Designing a minibinder against a Hydrogenimonas META domain-containing protein

The target is a META domain-containing protein from Hydrogenimonas, possibly just one domain of it.

Target sequence: MLKMFLAGCVAILYFTGCAQQPKPVQHVVETVHIEGKRWQLMSFGNHAMVVPQNAWMLLHNERYEGFAGCNGLGGSYEKDGKTIHFAMDPHTMLACPDIKGENEFRKRLLEVDAYDFEDGMLVLKRNGEKSLLFMEFEK

Starting binder sequence: MKSPVEKLAEFVKEKYPDFDLEKIVEKFEELKESEIEEEFKELLEEAPEGLVPVLVVAFRYNGKFVAHYLNLITGKISEIIED

A model of the two together, with the target as the first chain:
């Protein structure tokens, strides 16, 4: 039952969870760096609509870029702790057949106010409700 | 004759005069017609036949999602407003 891997696996480290009592870490926050990774959209959380195929987002230096299924998307974000807000640049796009899913992605991105990590997924939330759920795209 | 970028920016400013569009307007000012024309050309060459290229701006306004689409072929502006 004991979880040796507990110690070694936590993102905080390892201080380890090994048997001894480590010093309290005053800033023990499991921090997952959301920047620099490609996040594949898996779900609209509380909505049955099918997500656009191959939709993803990448955040870097207060800018984001991504793909909404047929068109690109991008703009700026502001992050403070677990609070996050997105804004979208004016851009060109094609009016593709699956545009409803793309518009839902864009709409929800502009509505979210926080992020968290649940079950290995990046979860963007609006007023505490899951809205956009992503998995890290390995390649 | 106004460019698509100028046309959409002026439309948004006129329609939402009480909304702080400062960041969006700044991005409109950064767009160049040559960049829009290159993207339009690439979209037409690579896109499936029959798809229409548009210039879009989207934001939250009074609790609603608002998007305005300027058709780059016809110059007409359409909208989607959702709660």
């Amino acid at each position: 039952m004991l979880k040796m891997f507990l110690a070694g696996c936590v993102a905080i480290l390892y201080f380890t969870g090994c048997a001894q009592q480590p010093k309290p870490v005053q800033h023990v926050v499991e921090t997952v760096h959301i920047e620099g990774k490609r996040w594949q959209l898996m779900s609209f959380g509380n909505h049955a609509m099918v997500v656009p195929q191959n939709a993803w987002m990448l955040l870097h230096n207060e800018r984001y870029e991504g793909f909404a299924g047929c068109n690109g998307l991008g703009g700026s974000y502001e992050k403070d702790g677990k609070t996050i807000h997105f804004a979208m640049d004016p851009h060109t796009m094609l009016a593709c057949p699956d545009i409803k899913g793309e518009n839902e992605f864009r709409k929800r991105l502009l509505e979210v106010d926080a992020y968290d990590f649940e079950d290995g997924m990046l979860v963007l939330k609006r007023n505490g409700e899951k809205s956009l759920l992503f998995m890290e795209f390995e390649k | 004759m106004k460019s698509p970028v100028e046309k959409l920016a002026e439309f948004v400013k006129e329609k939402y005069p009480d909304f702080d569009l400062e960041k969006i307007v700044e991005k409109f000012e950064e767009l160049k017609e040559s960049e829009i024309e290159e993207e339009f050309k690439e979209l037409l060459e690579e896109a499936p036949e029959g798809l229409v290229p548009v210039l879009v701006v989207a934001f939250r306004y009074n609790g609603k999602f608002v998007a305005h689409y300027l058709n780059l072929i016809t110059g007409k502006i359409s909208e989607i407003i959702e709660d």

All structures and binding effects here are computed predictions, not measurements.

1. Will the target be bound less tightly after K27E+F65R? Prediction: Yes, less tightly. In the starting design, the parent for now, the binder's K27 on helix 2 lies against target D89 and P90, near the like charge of R63. Binder F65 on strand 2 rests on target K107 and L110. The variant cannot be placed reliably on the target, so the cause is uncertain: an acid beside target D89 or the loss of the aromatic ring could each hurt. The parent stays.

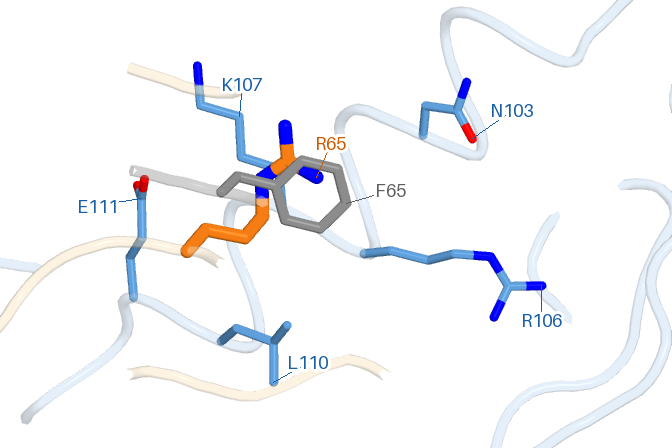
F65R is shown with the old side chain in gray, the new one in orange, and target residues including K107 and L110 in blue. Dashes in these pictures mark polar contacts in a single prediction; the text goes by what most predictions agree on, which may be fewer bonds.

2. Would the A67M variant bind more weakly than the parent, or more strongly? Prediction: Far more strongly. On binder strand 2, A67 makes no lasting contact, whereas methionine reaches target M93 and N103. The longer nonpolar side chain probably fills space that alanine leaves empty. That seems to outweigh binder I36 leaving target T92, and binder Y69 losing its contact with target M93 and its hydrogen bond to N103. This design becomes the parent.

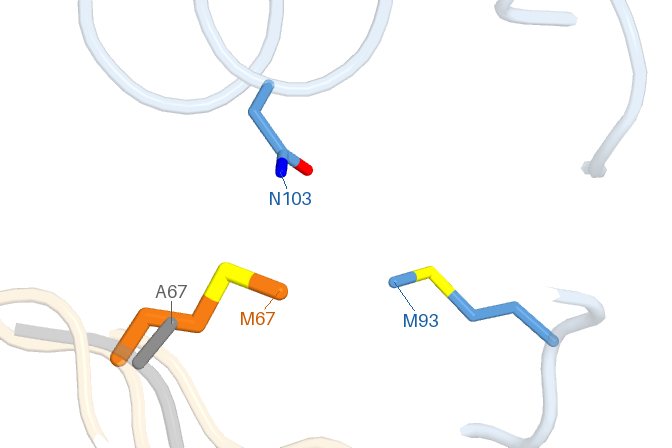
A67M is shown with target M93 and N103.

3. Is the interaction likely to be reinforced by A58F+R60Y? Prediction: No, it is likely to be severely undermined. On binder strand 1, A58 only grazes target M88 and L110, while R60 leans on target E111. No dependable model of the new complex emerges. A ring may be too bulky at position 58, or the arginine may be missed beside an acidic residue. Neither mutation is kept.

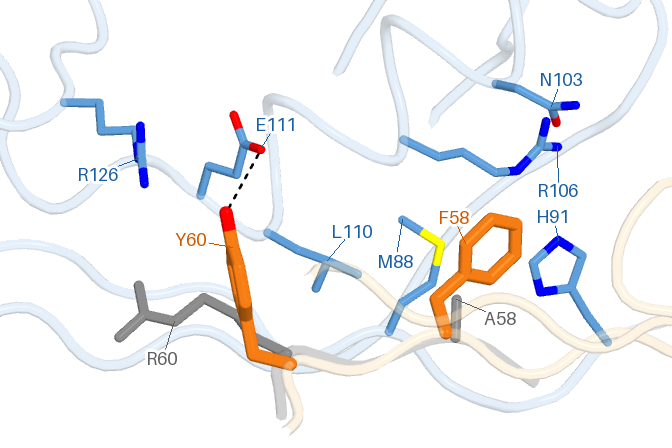
A58F+R60Y is shown with target residues including M88, L110 and E111.

4. Should we worry that V54L+V56M might wreck binding? Prediction: No, it should enhance it. These strand 1 residues keep their backbone hydrogen bonds, 54 to target M93 and 56 to target H91, along with their existing packing. Binder L54 now also reaches target A95, and binder M56 reaches target M88. Wider nonpolar coverage may help, although this design cannot apportion the credit. Both mutations pass into the new parent.

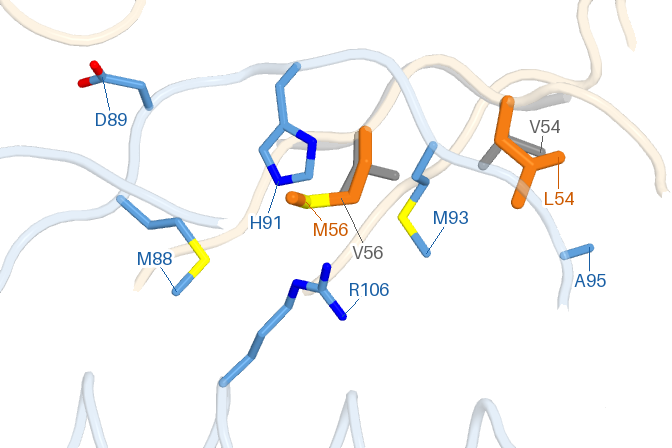
V54L+V56M is shown with target residues including M88, H91, M93 and A95.

5. How does I24L alter the interaction with the target? Prediction: It leaves it about the same. On binder helix 2, I24 just brushes target P90. Leucine settles against that ring, but binder M67 loses touch with target M93, so the gain and loss may cancel. The parent keeps I24.

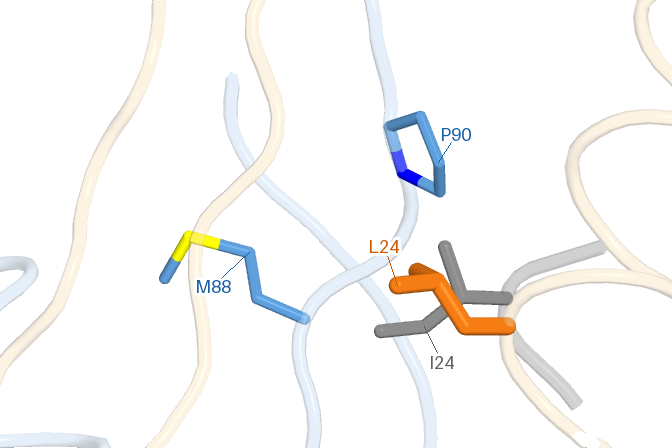
I24L is shown with target M88 and P90.

6. Does the F28T variant gain or lose affinity? Prediction: It loses affinity. Both side chains contact target P90 from helix 2. Elsewhere, binder L55 picks up target T92, while binder M67 lets go of target M93. A small, polar threonine is plausibly a poorer cover for the nonpolar proline ring. The mutation is dropped.

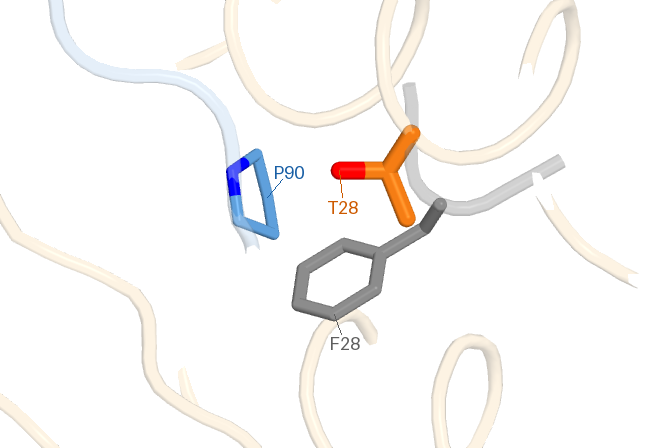
F28T is shown with target P90.

7. Will the target be held less tightly after M56S? Prediction: No, about equally tightly. Serine gives up packing against target M88 and H91, but retains the M93 contact and the backbone hydrogen bond to H91, and adds another to that residue's backbone. Binder Y69 regains target M93 and N103, and binder M67 trades target N103 for R106. The length of methionine seems dispensable, though the parent keeps M56.

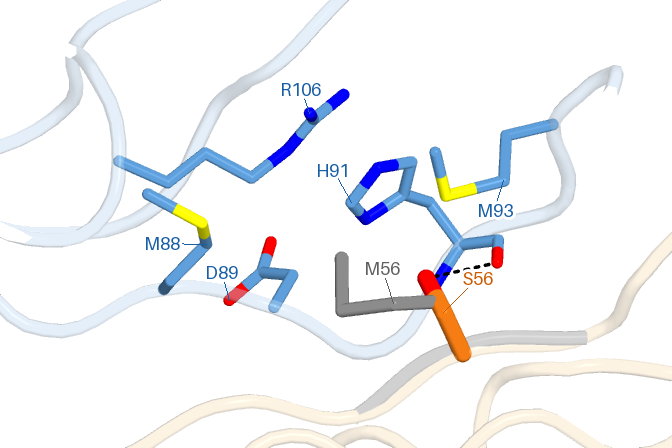
M56S is shown with target residues including M88, H91 and M93.

8. Would the M67L variant bind more weakly than the parent, or more strongly? Prediction: Probably neither; the two are roughly equal. Methionine sits against target M93 and N103, whereas leucine only skims N103 and R106. Binder Y69 takes up contacts with target M93 and N103, which may compensate. At target K107, a hydrogen bond from the backbone of binder D83 appears as packing by binder E82 disappears. M67 stays.

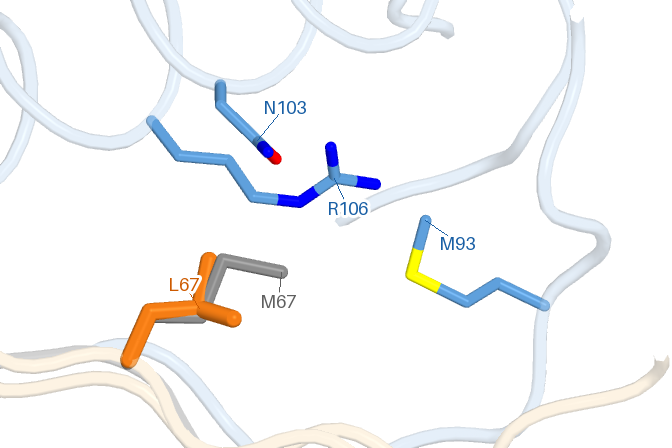
M67L is shown with target M93, N103 and R106.

9. Is L51I likely to reinforce the interaction? Prediction: No, it is likely left as it is. This binder loop residue stays on target L94 and exchanges target C96 for A95. The two similarly nonpolar isomers appear to serve equally well, and L51 is retained.

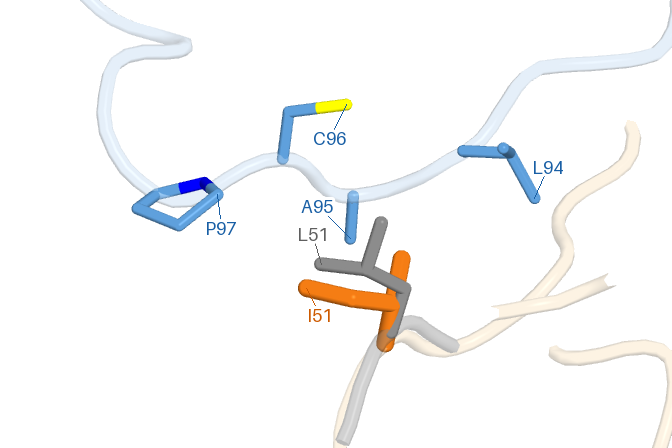
L51I is shown with target L94, A95, C96 and P97.

10. Is there reason to fear that M56A will spoil binding? Prediction: No, it seems to leave binding alone. Alanine loses the packing against target M88 and H91, yet still touches M93 and forms the backbone hydrogen bond with H91. Together with the serine result, this suggests that backbone pairing matters more here than side-chain reach. The parent is unchanged.

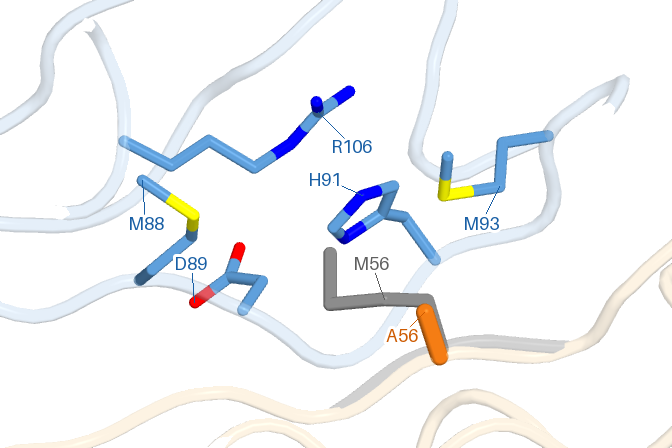
M56A is shown with target residues including M88, H91 and M93.

11. What does L31N+A58V do to the interaction? Prediction: It greatly diminishes it. Binder L31, in a loop, rests on target P90; asparagine holds no steady contact, and binder K27 also comes away from target D89 and P90. Valine at 58 presses against target M88 and L110, which alanine only grazes. Uncovering the proline may be costly, or the valine may crowd its neighbors, and the pair cannot tell us which. Both mutations are discarded.

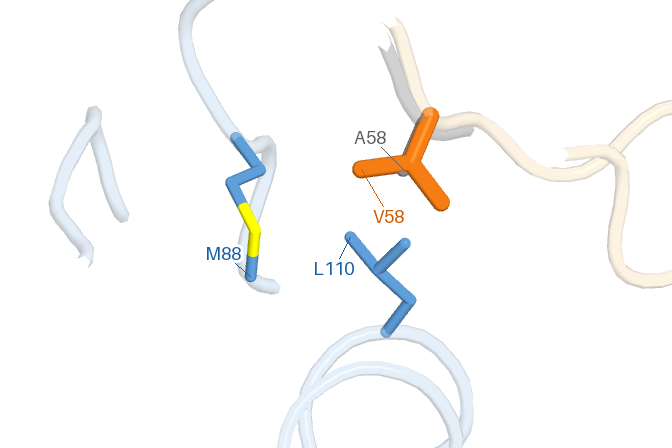
A58V is shown with target M88 and L110.

12. Does the L72D variant gain or lose affinity? Prediction: It loses a great deal. Neither residue at this binder loop position makes steady contact with the target, and the only change is a new contact between binder A47 and target L94. The contacts do not explain the loss, though a charge in place of leucine might disturb the binder's own fold. L72 stays.

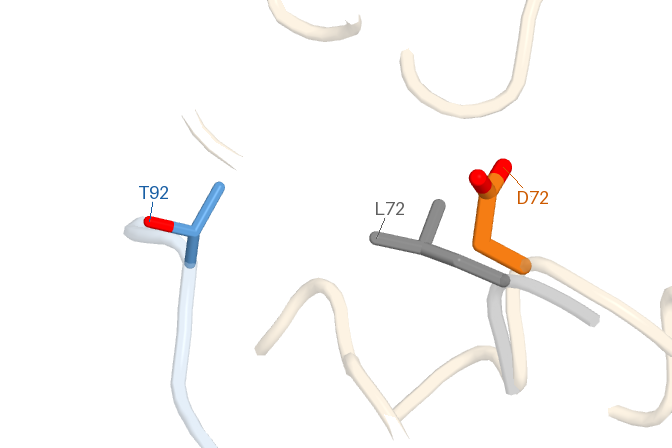
L72D is shown with target T92.

13. Will the target be bound less tightly after F28L? Prediction: No, more tightly. Leucine lies against target P90 as phenylalanine does, and binder L55 loses its contact with target H91, so no added contact accounts for the gain. Since threonine fares worse here, a reasonable inference is that the site favors a sizeable nonpolar group, with leucine fitting better than a ring. This design becomes the parent.

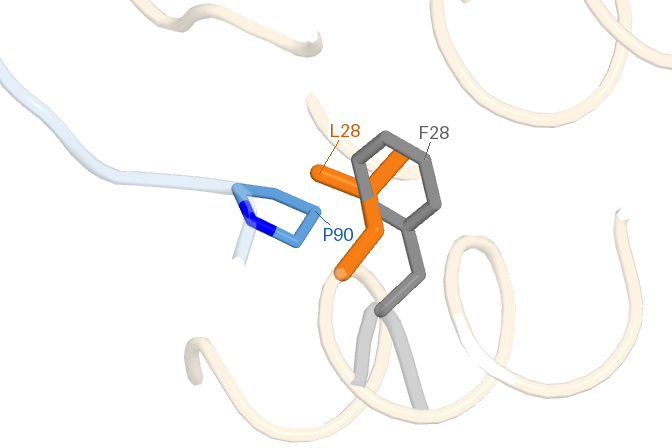
F28L is shown with target P90.

14. Would the A58R+R60Q variant bind more weakly than the parent, or more strongly? Prediction: Far more weakly, most likely. In the parent, binder R60 lies on target L110 and E111 and forms a salt bridge with E111, despite the nearby target R126. Glutamine cannot supply that charge, and arginine at 58 may not fit beside target M88 and L110. With no trustworthy placement of the variant, both explanations are tentative. The parent stands.

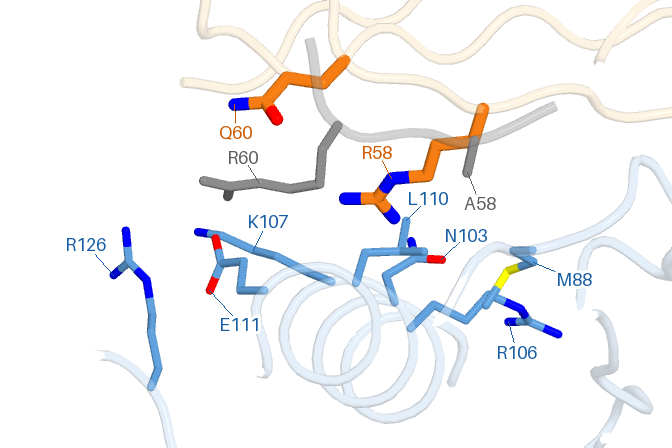
A58R+R60Q is shown with target residues including M88, L110, E111 and R126.

15. Is the interaction likely to be reinforced by the reversion L54V? Prediction: No, it is likely unchanged. Valine loses target A95 but preserves both the packing and the backbone hydrogen bond with target M93. The A95 contact therefore seems unlikely to explain the earlier gain from V54L+V56M by itself. The parent keeps L54.

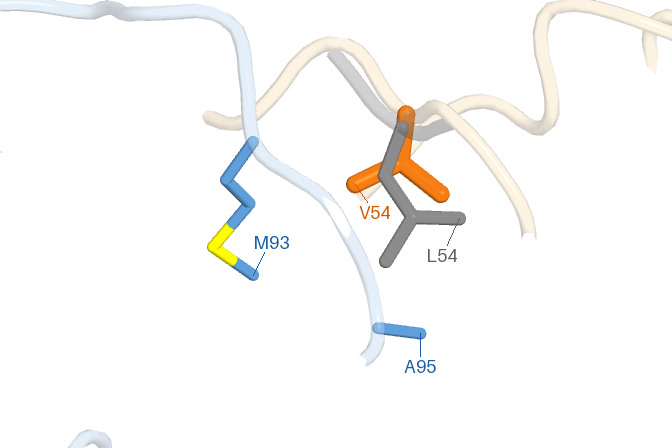
L54V is shown with target M93 and A95.

16. Should we worry that L54I might ruin binding? Prediction: No, binding appears unaffected. Isoleucine also gives up target A95 while staying packed against and hydrogen-bonded to target M93. All three branched nonpolar residues seem to suit this position, and L54 stays.

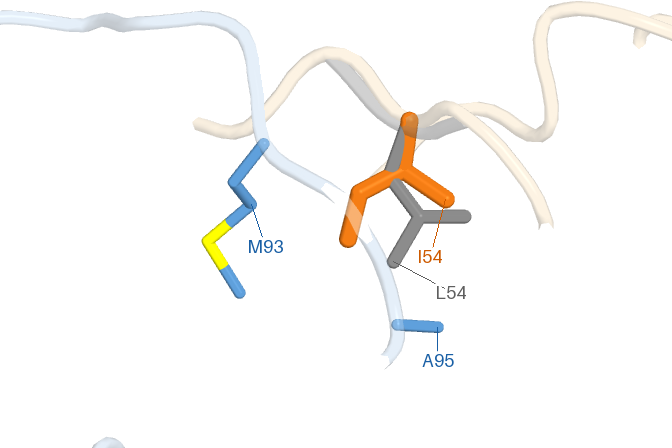
L54I is shown with target M93 and A95.

17. How does I24R alter the interaction? Prediction: It is sharply diminished. Isoleucine lightly touches target P90, and arginine makes only glancing contact with target A87, M88 and P90. Because leucine is tolerated here, the likely trouble is a long, charged side chain in a nonpolar setting, with no salt bridge to the target in return. The mutation is not kept.

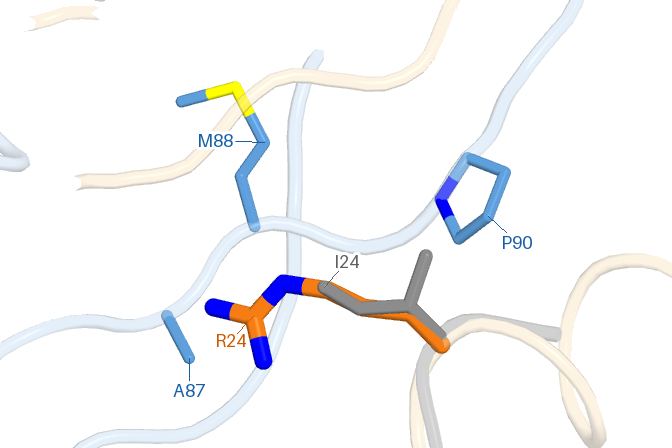
I24R is shown with target A87, M88 and P90.

The best design overall is design 13, which carries F28L+V54L+V56M+A67M. It is predicted to bind far better than the starting design, and its interface is modelled with confidence.

Final binder sequence: MKSPVEKLAEFVKEKYPDFDLEKIVEKLEELKESEIEEEFKELLEEAPEGLVPLLMVAFRYNGKFVMHYLNLITGKISEIIED

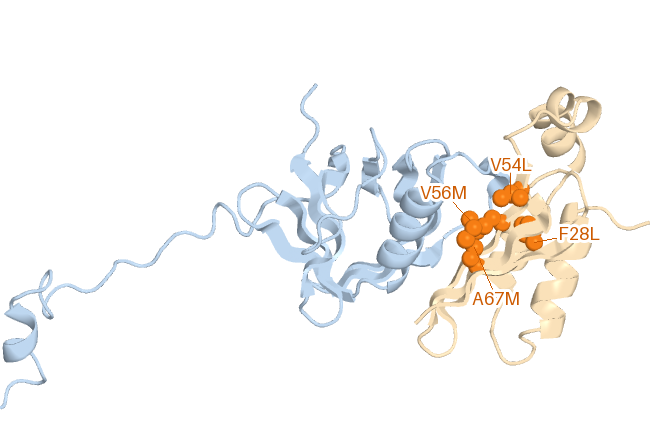
The whole final complex is shown with the target in pale blue, the binder in pale orange, and side chains that differ from the start as orange spheres.

What does this target want from a binder? The predictions favor backbone pairing of binder positions 52, 54 and 56 with target A95, M93 and H91, respectively. The side chains there have latitude: leucine, valine or isoleucine at 54, and methionine, serine or alanine at 56. Binder position 67, near target M93 and N103, gives the largest gain from one mutation and favors methionine or leucine over alanine.

Around target P90, the predictions favor nonpolar binder residues: leucine at 28, isoleucine or leucine at 24, and probably leucine at 31. The best model also keeps binder F65 against target R106, K107 and L110, with salt bridges from binder R60 to target E111 and from binder E82 to target K107.

In the binder, the predictions disfavor threonine at 28, arginine at 24 and aspartate at 72, even though 72 makes no steady target contact. Every design that enlarges A58 fares far worse, so alanine is the prudent choice, although each also carries a second mutation that could be responsible.